Designing a minibinder for an AAA domain-containing protein

The target is an AAA domain-containing protein from Fusobacteriaceae, and the sequence used here may be just one domain of it.

Target sequence: MGKIITIKNNKGGVGKSTLSKNIAHGLAMLDFKTALITSDAQNDSLILLGGWFEGGKGFKSFVQNGEEIKIKIRENLDYFPVETDIFGINLKSKIRNAFNSLKDNYDFIIVDCAPVFNVLNDIILEITDEIIVPIKLDKLSTAGITRLIEKAEGNKITQIVPNLYRNTKISREYFQNLSNFFNDTGVTLTNPIPESVIEEQLSEKGKTIWETQSKKAEELQSLYGEIIGGIIND

The binder is a helical minibinder of 73 residues.

Starting design: KKLTAEQRKEVLKLIFEAVVVYGDLMEMAENGDDDEEKKEELQEKYEELKERIEEIIEQAEEEDERRRRRRRR

Backbone model:
């Protein structure tokens, strides 16, 4: 039975799709059969992987009638595009069945979850095994993250990922002060993933952080390795 | 790991609330804001949130220890 890992924050601009593609490809490179699914019809993580969705049929069609539409975007990595964000309330059980089918065929199912609450996303949060929450260590709106915490079972949120981090003296002190809150909680506050020119350049080329020989990528590769280690060892 | 799902949910809410308060203090420092009453209010709120988090964790440790003792009987 495969494991569903959902990457979600109800605030946009936290680098969620970038995290999703790098985590999913990392798992695939470790020889885990991996699915990457988005609940956002923009399909941003596909674009970041250098893929293209012409429209038409996608994950909603799979849910409705079993018509599997997927793109083999890398070895061991299949992407499931979504043609629309709109799923009717009458599709709840079919959404569950579609994810159960994916759990039979993949070791990991990574869900790049849209920042809204709707029928599809509510079912994803119900059936997910783990939730990874990217955040920015800036002035955050608490409303979105509080609502996510309320909708999720508390033991499903396993990693909080400070992302797009700017390494200043004040930011380092802030992170260190906050890291002590997570001791003994069962939730990992990861080391921050910095804003990075090499990541931006790779994303523009449709590549992941793993698809470079540049030593400039080594810090990010190590940080993603820690996140992936937490996924595999949970 | 000793936290129940409900305790973890509450601790997470408190942690993110503390993150916002800490961010407000950092913004005041960065902007040179010298409103001492606002700064003190935010510092008190931050310490209150920190204490509530610590209380929940301590309570969970005591509850877990009591459950282990009962299972041995």
């Amino acid at each position: 039975m495969g494991k569903i890992i959902t990457i979600k924050n109800n605030k946009g601009g936290v680098g969620k799709s970038t995290l999703s593609k790098n985590i999913a490809h990392g798992l695939a490179m470790l020889d885990f059969k991996t699915a990457l699914i988005t609940s956002d019809a923009q399909n941003d993580s596909l674009i970041l992987l250098g893929g293209w969705f012409e429209g038409g049929k996608g994950f909603k069609s799979f849910v409705q009638n079993g018509e599997e539409i997927k793109i083999k975007i890398r070895e061991n990595l299949d992407y499931f595009p979504v043609e629309t964000d709109i799923f009717g309330i009458n599709l709840k059980s079919k959404i569950r069945n579609a994810f159960n089918s994916l759990k039979d065929n993949y070791d990991f199912i990574i869900v790049d979850c849209a920042p809204v609450f709707n029928v599809l996303n509510d079912i994803i949060l119900e059936i997910t095994d783990e939730i990874i929450v990217p955040i920015k260590l800036d002035k955050l709106s608490t409303a979105g993250i509080t609502r996510l915490i309320e909708k999720a079972e508390g033991n499903k949120i396993t990693q909080i990922v400070p992302n797009l981090y700017r390494n200043t003296k004040i930011s380092r002190e802030y992170f260190q002060n906050l890291s002590n809150f997570f001791n003994d909680t069962g939730v990992t506050l990861t080391n921050p993933i910095p804003e990075s020119v090499i990541e931006e350049q790779l994303s523009e080329k449709g590549k992941t952080i793993w698809e470079t020989q540049s030593k400039k990528a080594e810090e990010l590769q190590s940080l993603y390795g820690e996140i992936i280690g937490g996924i595999i060892n949970d | 790991k000793k936290l129940t799902a409900e305790q973890r949910k509450e601790v997470l809410k408190l942690i993110f609330e503390a993150v916002v308060v800490y961010g407000d203090l950092m913004e005041m420092a960065e902007n040179g804001d010298d409103d001492e009453e606002k700064k003190e209010e935010l510092q008190e709120k931050y310490e209150e949130l920190k204490e509530r988090i610590e209380e929940i964790i301590e309570q969970a440790e005591e509850e877990d220890e009591r459950r282990r003792r009962r299972r041995r009987r």

The site is formed mainly by target helices and the loops beside them. It includes hydrophobic residues such as Ile145, Ile149, Leu178 and Phe181, along with polar ones such as Lys139, Glu150 and Asn177. The binder's first helix lies across it, and the second sits near the target's Phe181.

All structures and outcomes here are computed predictions, untested by experiment. Each round alters the baseline, meaning the best design so far, and every change refers to a binder residue.

Round 1. Problem: The binder's Phe16 packs against the target's Ile135, Ile145, Ile149 and Ile160, while its Val19 touches Leu178 and makes a backbone hydrogen bond to Tyr174. Could F16Y+V19I cost the binder some of its grip? Solution: No, the predicted grip stays about as before, and the baseline stands. Tyr16 hydrogen bonds to the backbone of the target's Ser141 and touches Thr142 and Ile145, while Ile19 meets Ile135 and Leu178. The new polar contact may offset lost packing, but the two changes cannot be separated.

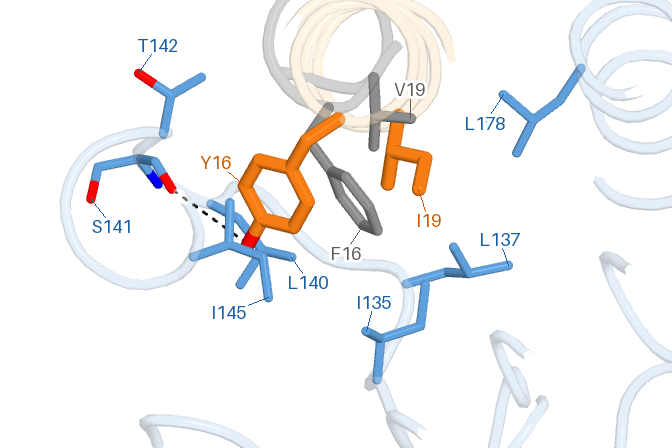
F16Y+V19I near the target's Ile135, Ser141, Ile145 and Leu178, with old side chains gray, new ones orange and target residues blue. In every panel, a dashed line is a polar contact in that particular model; the text follows the consensus of the predictions, so the two can differ.

Round 2. Problem: The binder's Glu27, on the first helix, forms a salt bridge with the target's Lys139. Hypothetically, would E27W make binding worse or better? Solution: Neither, by prediction, so it is not kept. Trp27 finds no lasting contact. The lost bridge seems to matter little, perhaps because the binder's Asp24 also pairs with Lys139.

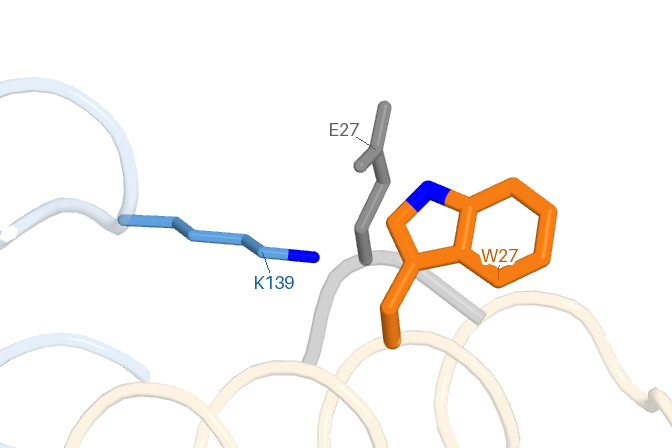
E27W beside the target's Lys139.

Round 3. Problem: The binder's Lys50, on the second helix, rests against the target's Phe181. Which binds more tightly, the K50R variant or the baseline? Solution: Neither; they look equivalent in the model, and Lys50 stays. Arg50 touches the same ring, probably because both residues offer a long, flexible chain with a positive tip.

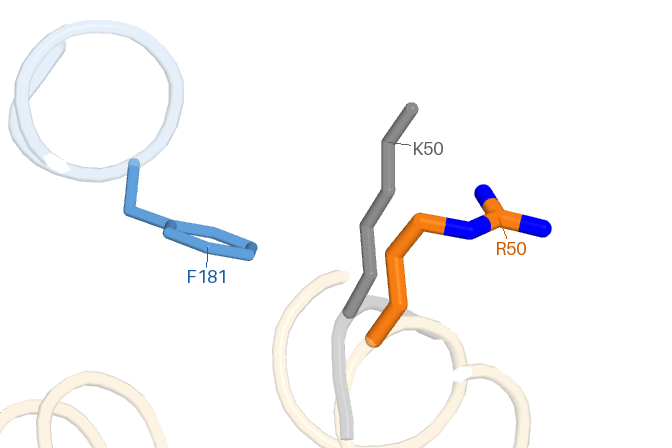
K50R beside the target's Phe181.

Round 4. Problem: The binder's Ala18, on the first helix, only grazes the target's Phe181. Is the A18F variant a weaker or stronger partner? Solution: Weaker, the prediction says, and it is dropped. The variant cannot be placed reliably on the target, so its contacts are unknown. A plausible reason is that the gap beside Phe181 admits a methyl group but not a ring.

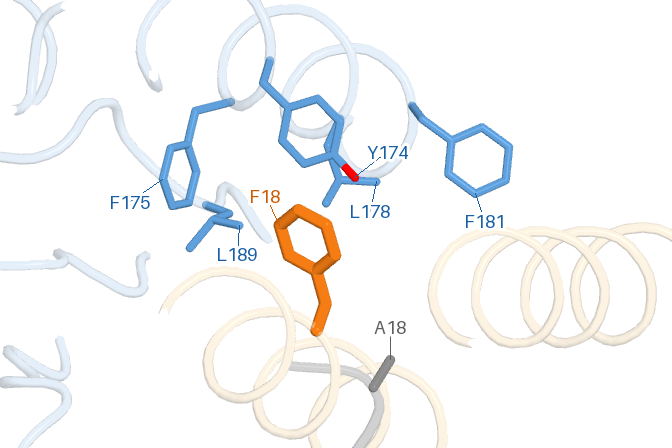
A18F with the target's Tyr174, Leu178 and Phe181.

Round 5. Problem: E27Y replaces the binder glutamate that pairs with the target's Lys139. Claim: this variant and the baseline bind about equally. True or false? Solution: True as modelled, and Glu27 stays. Like tryptophan, tyrosine gives up the salt bridge and settles on nothing else, suggesting that this position offers a ring no useful surface.

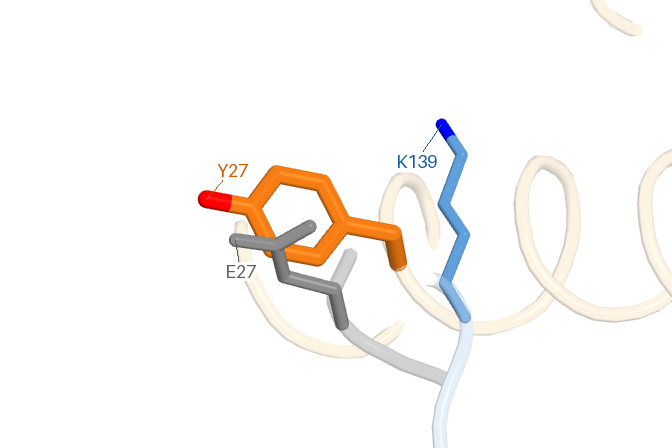
E27Y beside the target's Lys139.

Round 6. Problem: The binder's Tyr22 lies against the target's Tyr174 and Asn177. Does Y22G favor or disfavor binding? Solution: It is predicted to do neither and is not adopted. Gly22 holds no contact, and the binder's Tyr46 loses its hydrogen bond to Asn177. However, the binder's Leu12, Phe16 and Val20 gain contacts with the target's Phe182, Leu178 and Ala143, respectively, which may compensate.

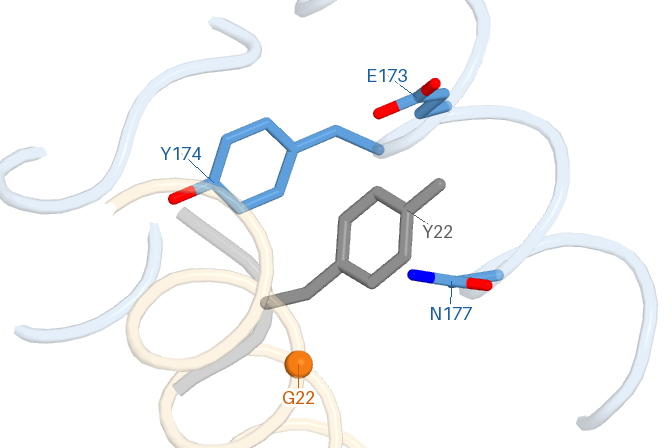
Y22G with the target's Glu173, Tyr174 and Asn177.

Round 7. Problem: The binder's Leu12 sits among the target's Ile149, Ile157 and Val187. Could L12Y cost the binder some of its grip? Solution: Yes, the predicted grip loosens, so Leu12 stays. No dependable bound arrangement emerges. Tyrosine is probably too long or too polar for this hydrophobic hollow.

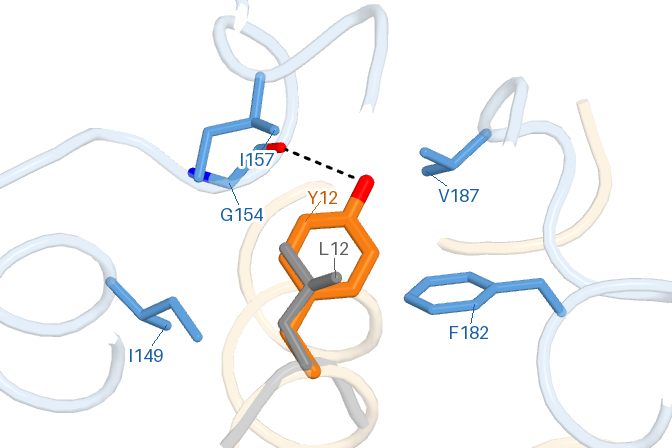
L12Y among the target's Ile149, Ile157, Phe182 and Val187.

Round 8. Problem: The binder's Leu12 and Phe16, a helical turn apart, together cover the target's Ile149 and neighboring isoleucines. Would L12Y+F16M make binding worse or better? Solution: Much worse, by prediction, and both are discarded. Again the binder's placement is uncertain. The drop exceeds that of L12Y alone, hinting that flexible methionine replaces the ring poorly, at least alongside Tyr12.

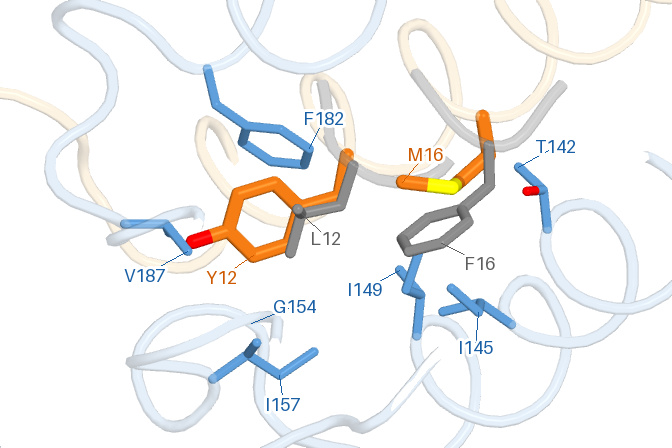
L12Y+F16M with the target's Ile145, Ile149, Ile157 and Phe182.

Round 9. Problem: The binder's Glu17 has no regular target partner, while its Tyr22 touches the target's Tyr174 and Asn177. Which binds more tightly, the E17L+Y22Q variant or the baseline? Solution: Neither; their predicted binding is similar, and the baseline stands. Leu17 also stays clear of the target. Gln22 hydrogen bonds to Asn177, but the bond from the binder's Tyr46 to that residue disappears, so the exchange may simply balance.

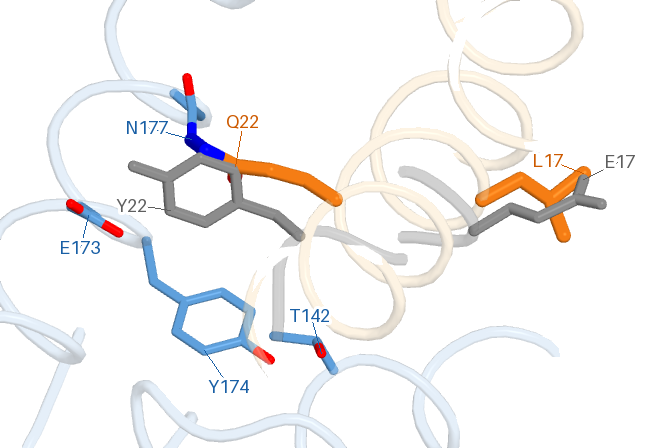
E17L+Y22Q with the target's Thr142, Tyr174 and Asn177.

Round 10. Problem: K50W replaces the second-helix lysine that leans on the target's Phe181. Is this variant a weaker or stronger partner? Solution: Weaker, it appears from the model, and it is set aside. No trustworthy complex is found. Since arginine is tolerated here, the trouble may be tryptophan's rigid bulk or the loss of positive charge.

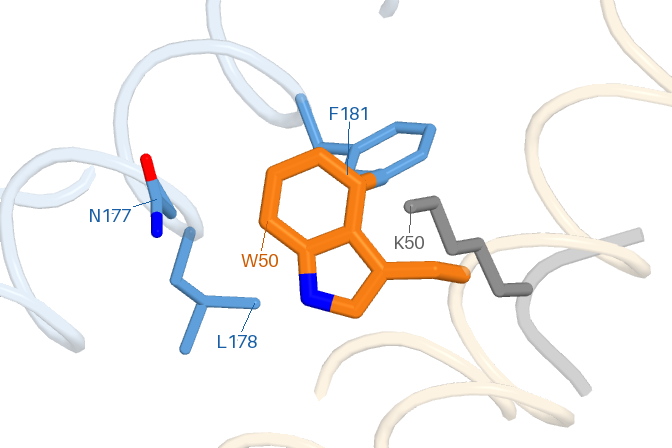
K50W with the target's Asn177, Leu178 and Phe181.

Round 11. Problem: Y22F removes the hydroxyl from the binder ring that touches the target's Tyr174 and Asn177. Claim: the variant and the baseline bind about equally. True or false? Solution: False; the variant is predicted to bind better and becomes the baseline. Phe22 keeps both contacts, and it and the binder's Met26 now reach the target's Glu173. The ring may settle more comfortably without its hydroxyl, though the tolerance of glycine suggests that packing here is not essential.

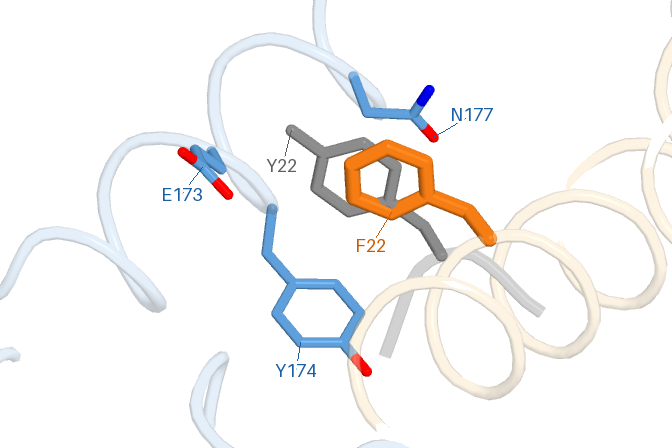
Y22F against the target's Glu173, Tyr174 and Asn177.

Round 12. Problem: The binder's Lys13, which pairs with the target's Glu150 in the starting design, now only packs against Ile149. Does K13L favor or disfavor binding? Solution: It favors predicted binding and is carried forward. Leu13 touches the target's Thr146, Ile149 and Glu150. A branched hydrophobic side chain probably covers this stretch of helix better than a mobile, charged one.

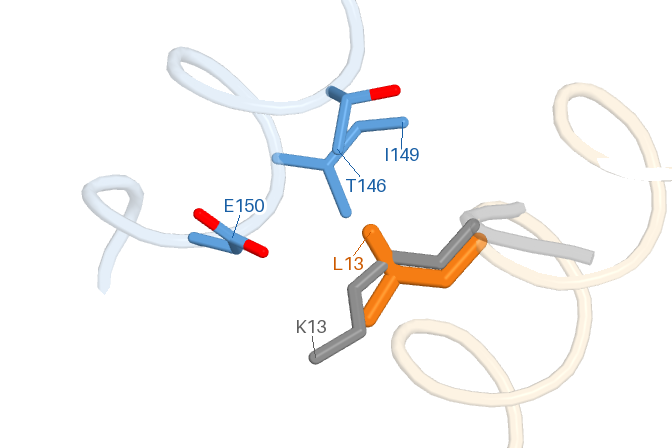
K13L against the target's Thr146, Ile149 and Glu150.

Round 13. Problem: The binder's Arg8 hydrogen bonds to the backbone of the target's Asn155 and Thr185 and touches Gly186 and Val187. Its Phe16 now contacts Thr142, Ile145, Ile149 and Phe182. Could R8S+F16I cost some grip? Solution: Yes, the modelled grip loosens, and neither change is kept. Ser8 touches only Gly154 and Asn155, without those hydrogen bonds, and Ile16 misses Phe182. Either shortened side chain could be responsible, and regained salt bridges to the target's Lys139 do not make up the loss.

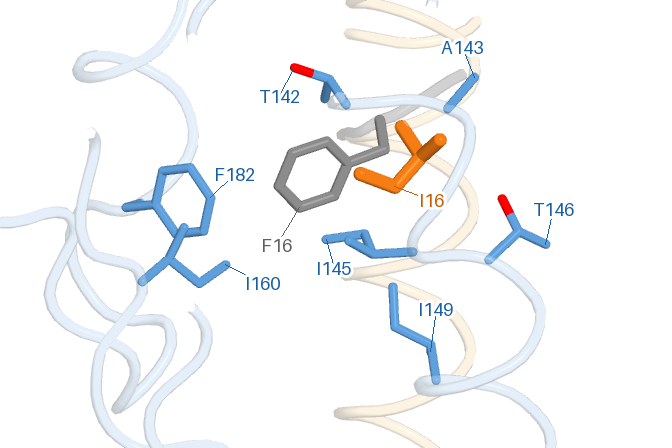
F16I with the target's Thr142, Ile145, Ile149 and Phe182.

Round 14. Problem: The binder's Ala5 touches the target's Gly154 and Asn155, and its Val19 touches Tyr174 and Leu178. Would A5S+V19Y make binding worse or better? Solution: Better, the model predicts, and the pair enters the baseline. Ser5 hydrogen bonds to the backbone of Gly154 and Asn155 and to the Asn155 side chain. Tyr19 keeps valine's contacts, reaches Thr142 and Asp138, and hydrogen bonds to the Asp138 backbone. Both hydroxyls seem to anchor the helix to target loops, but this round cannot divide the credit.

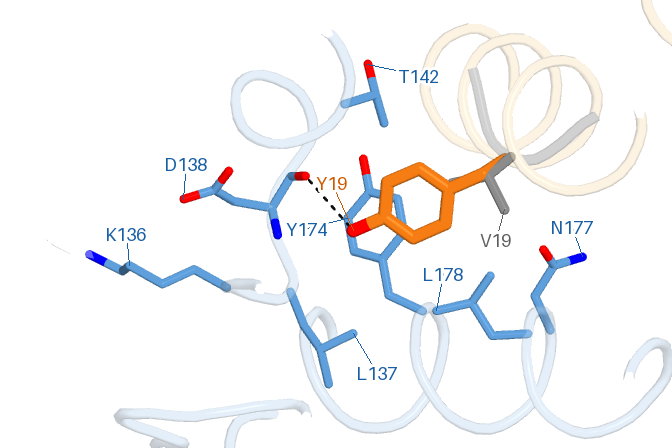
V19Y with the target's Asp138, Thr142, Tyr174 and Leu178.

Round 15. Problem: The binder's Phe22 lies on the target's Glu173, Tyr174 and Asn177, while its Glu30 just brushes Ile170. Which binds more tightly, the F22V+E30A variant or the baseline? Solution: Neither; they are computed to be about equivalent, so the baseline stands. Val22 retains only Asn177, and Ala30 has no lasting contact. The contacts do not explain why losing the ring costs so little.

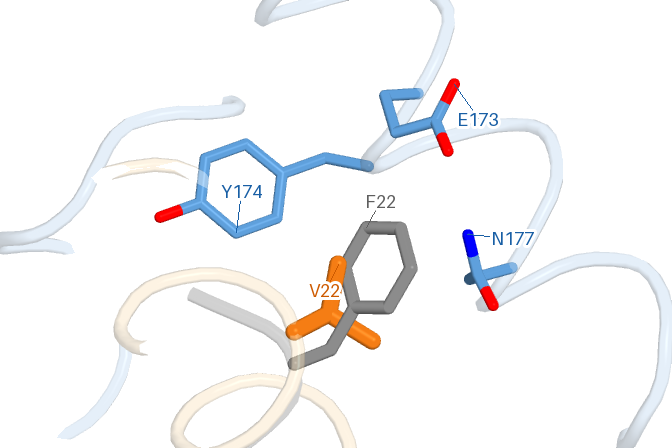
F22V with the target's Glu173, Tyr174 and Asn177.

Round 16. Problem: E30A alone shortens the binder glutamate that skims the target's Ile170. Is this variant a weaker or stronger partner? Solution: Apparently neither, as modelled, and Glu30 stays. Ala30 makes no regular contact and the other contacts hold, suggesting that this position lies at the fringe of the interface.

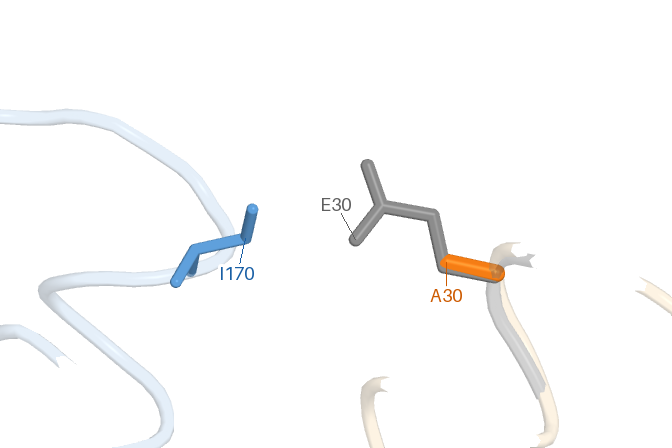
E30A near the target's Ile170.

Round 17. Problem: The binder's Phe16 now fits among the target's Ile145, Ile149, Ile160, Leu178 and Phe182. Claim: the F16I variant and the baseline bind about equally. True or false? Solution: False; the variant is predicted to bind worse and is dropped. Ile16 touches only Thr142 and Ile145. Isoleucine is hydrophobic too, so the likely shortfall is in reach and shape, which may also account for some of the loss in round 13.

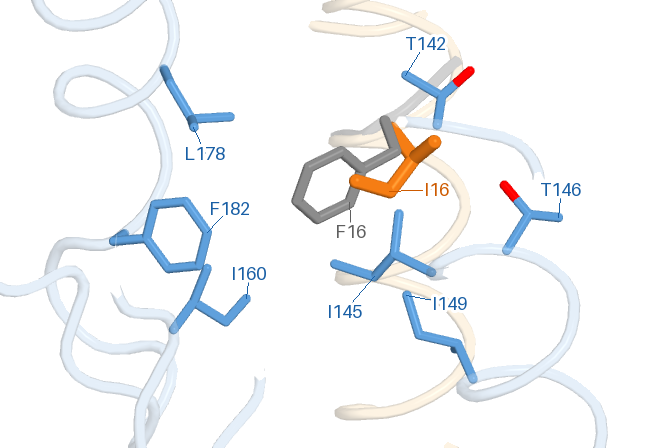
F16I among the target's Ile145, Ile149, Ile160, Leu178 and Phe182.

Round 18. Problem: The binder's Tyr19 hydrogen bonds to the backbone of the target's Asp138 and packs against Thr142, Tyr174 and Leu178. Does Y19L favor or disfavor binding? Solution: It strongly disfavors predicted binding, so Tyr19 stays. Leu19 keeps Tyr174 and Leu178, making a backbone hydrogen bond to the former, but loses Asp138 and Thr142. Tyrosine's length and hydroxyl apparently bridge a gap that valine, isoleucine and leucine do not span.

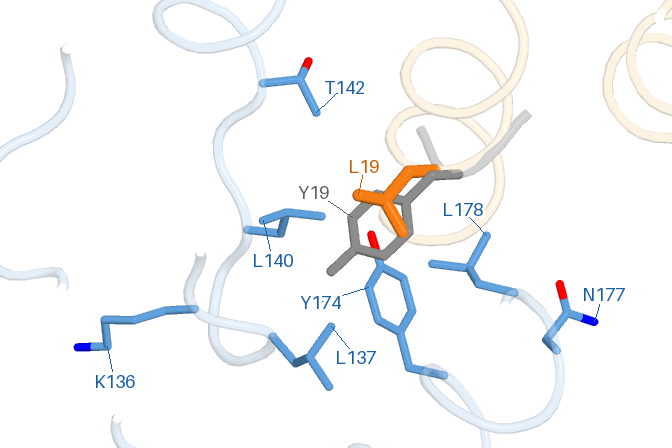
Y19L with the target's Leu137, Thr142, Tyr174 and Leu178.

The best design overall comes from round 14 and carries A5S+K13L+V19Y+Y22F. It is predicted to bind far better than the starting design, with a confidently modelled interface.

Final design: KKLTSEQRKEVLLLIFEAYVVFGDLMEMAENGDDDEEKKEELQEKYEELKERIEEIIEQAEEEDERRRRRRRR

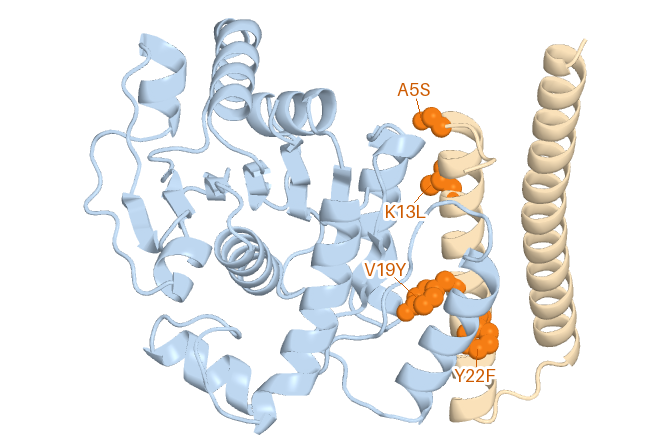
The final complex, with the target pale blue, the binder pale orange and the side chains that differ from the start as orange spheres.

What does this target want from a binder? The predictions favor a helix with a well-fitted hydrophobic face: leucine at binder position 12 against the target's Ile149, Ile157 and Val187, leucine at 13 over Thr146 and Ile149, and an aromatic ring at 16, where phenylalanine reaches Ile160, Leu178 and Phe182. They also favor tyrosine at 19, which combines packing with a hydrogen bond to the target's Asp138 backbone. The binder's Ser5 and Arg8 hydrogen bond to the loop around the target's Asn155, though neither is tested alone.

Phenylalanine is preferred to tyrosine at binder position 22, but smaller residues are tolerated there, and positions 27 and 30 appear to contribute little. Beside the target's Phe181, the predictions favor a small residue at 18 and lysine or arginine at 50. They argue against crowding the interface with Tyr12, Phe18 or Trp50, and against trading the binder's rings at 16 and 19 for shorter aliphatic side chains.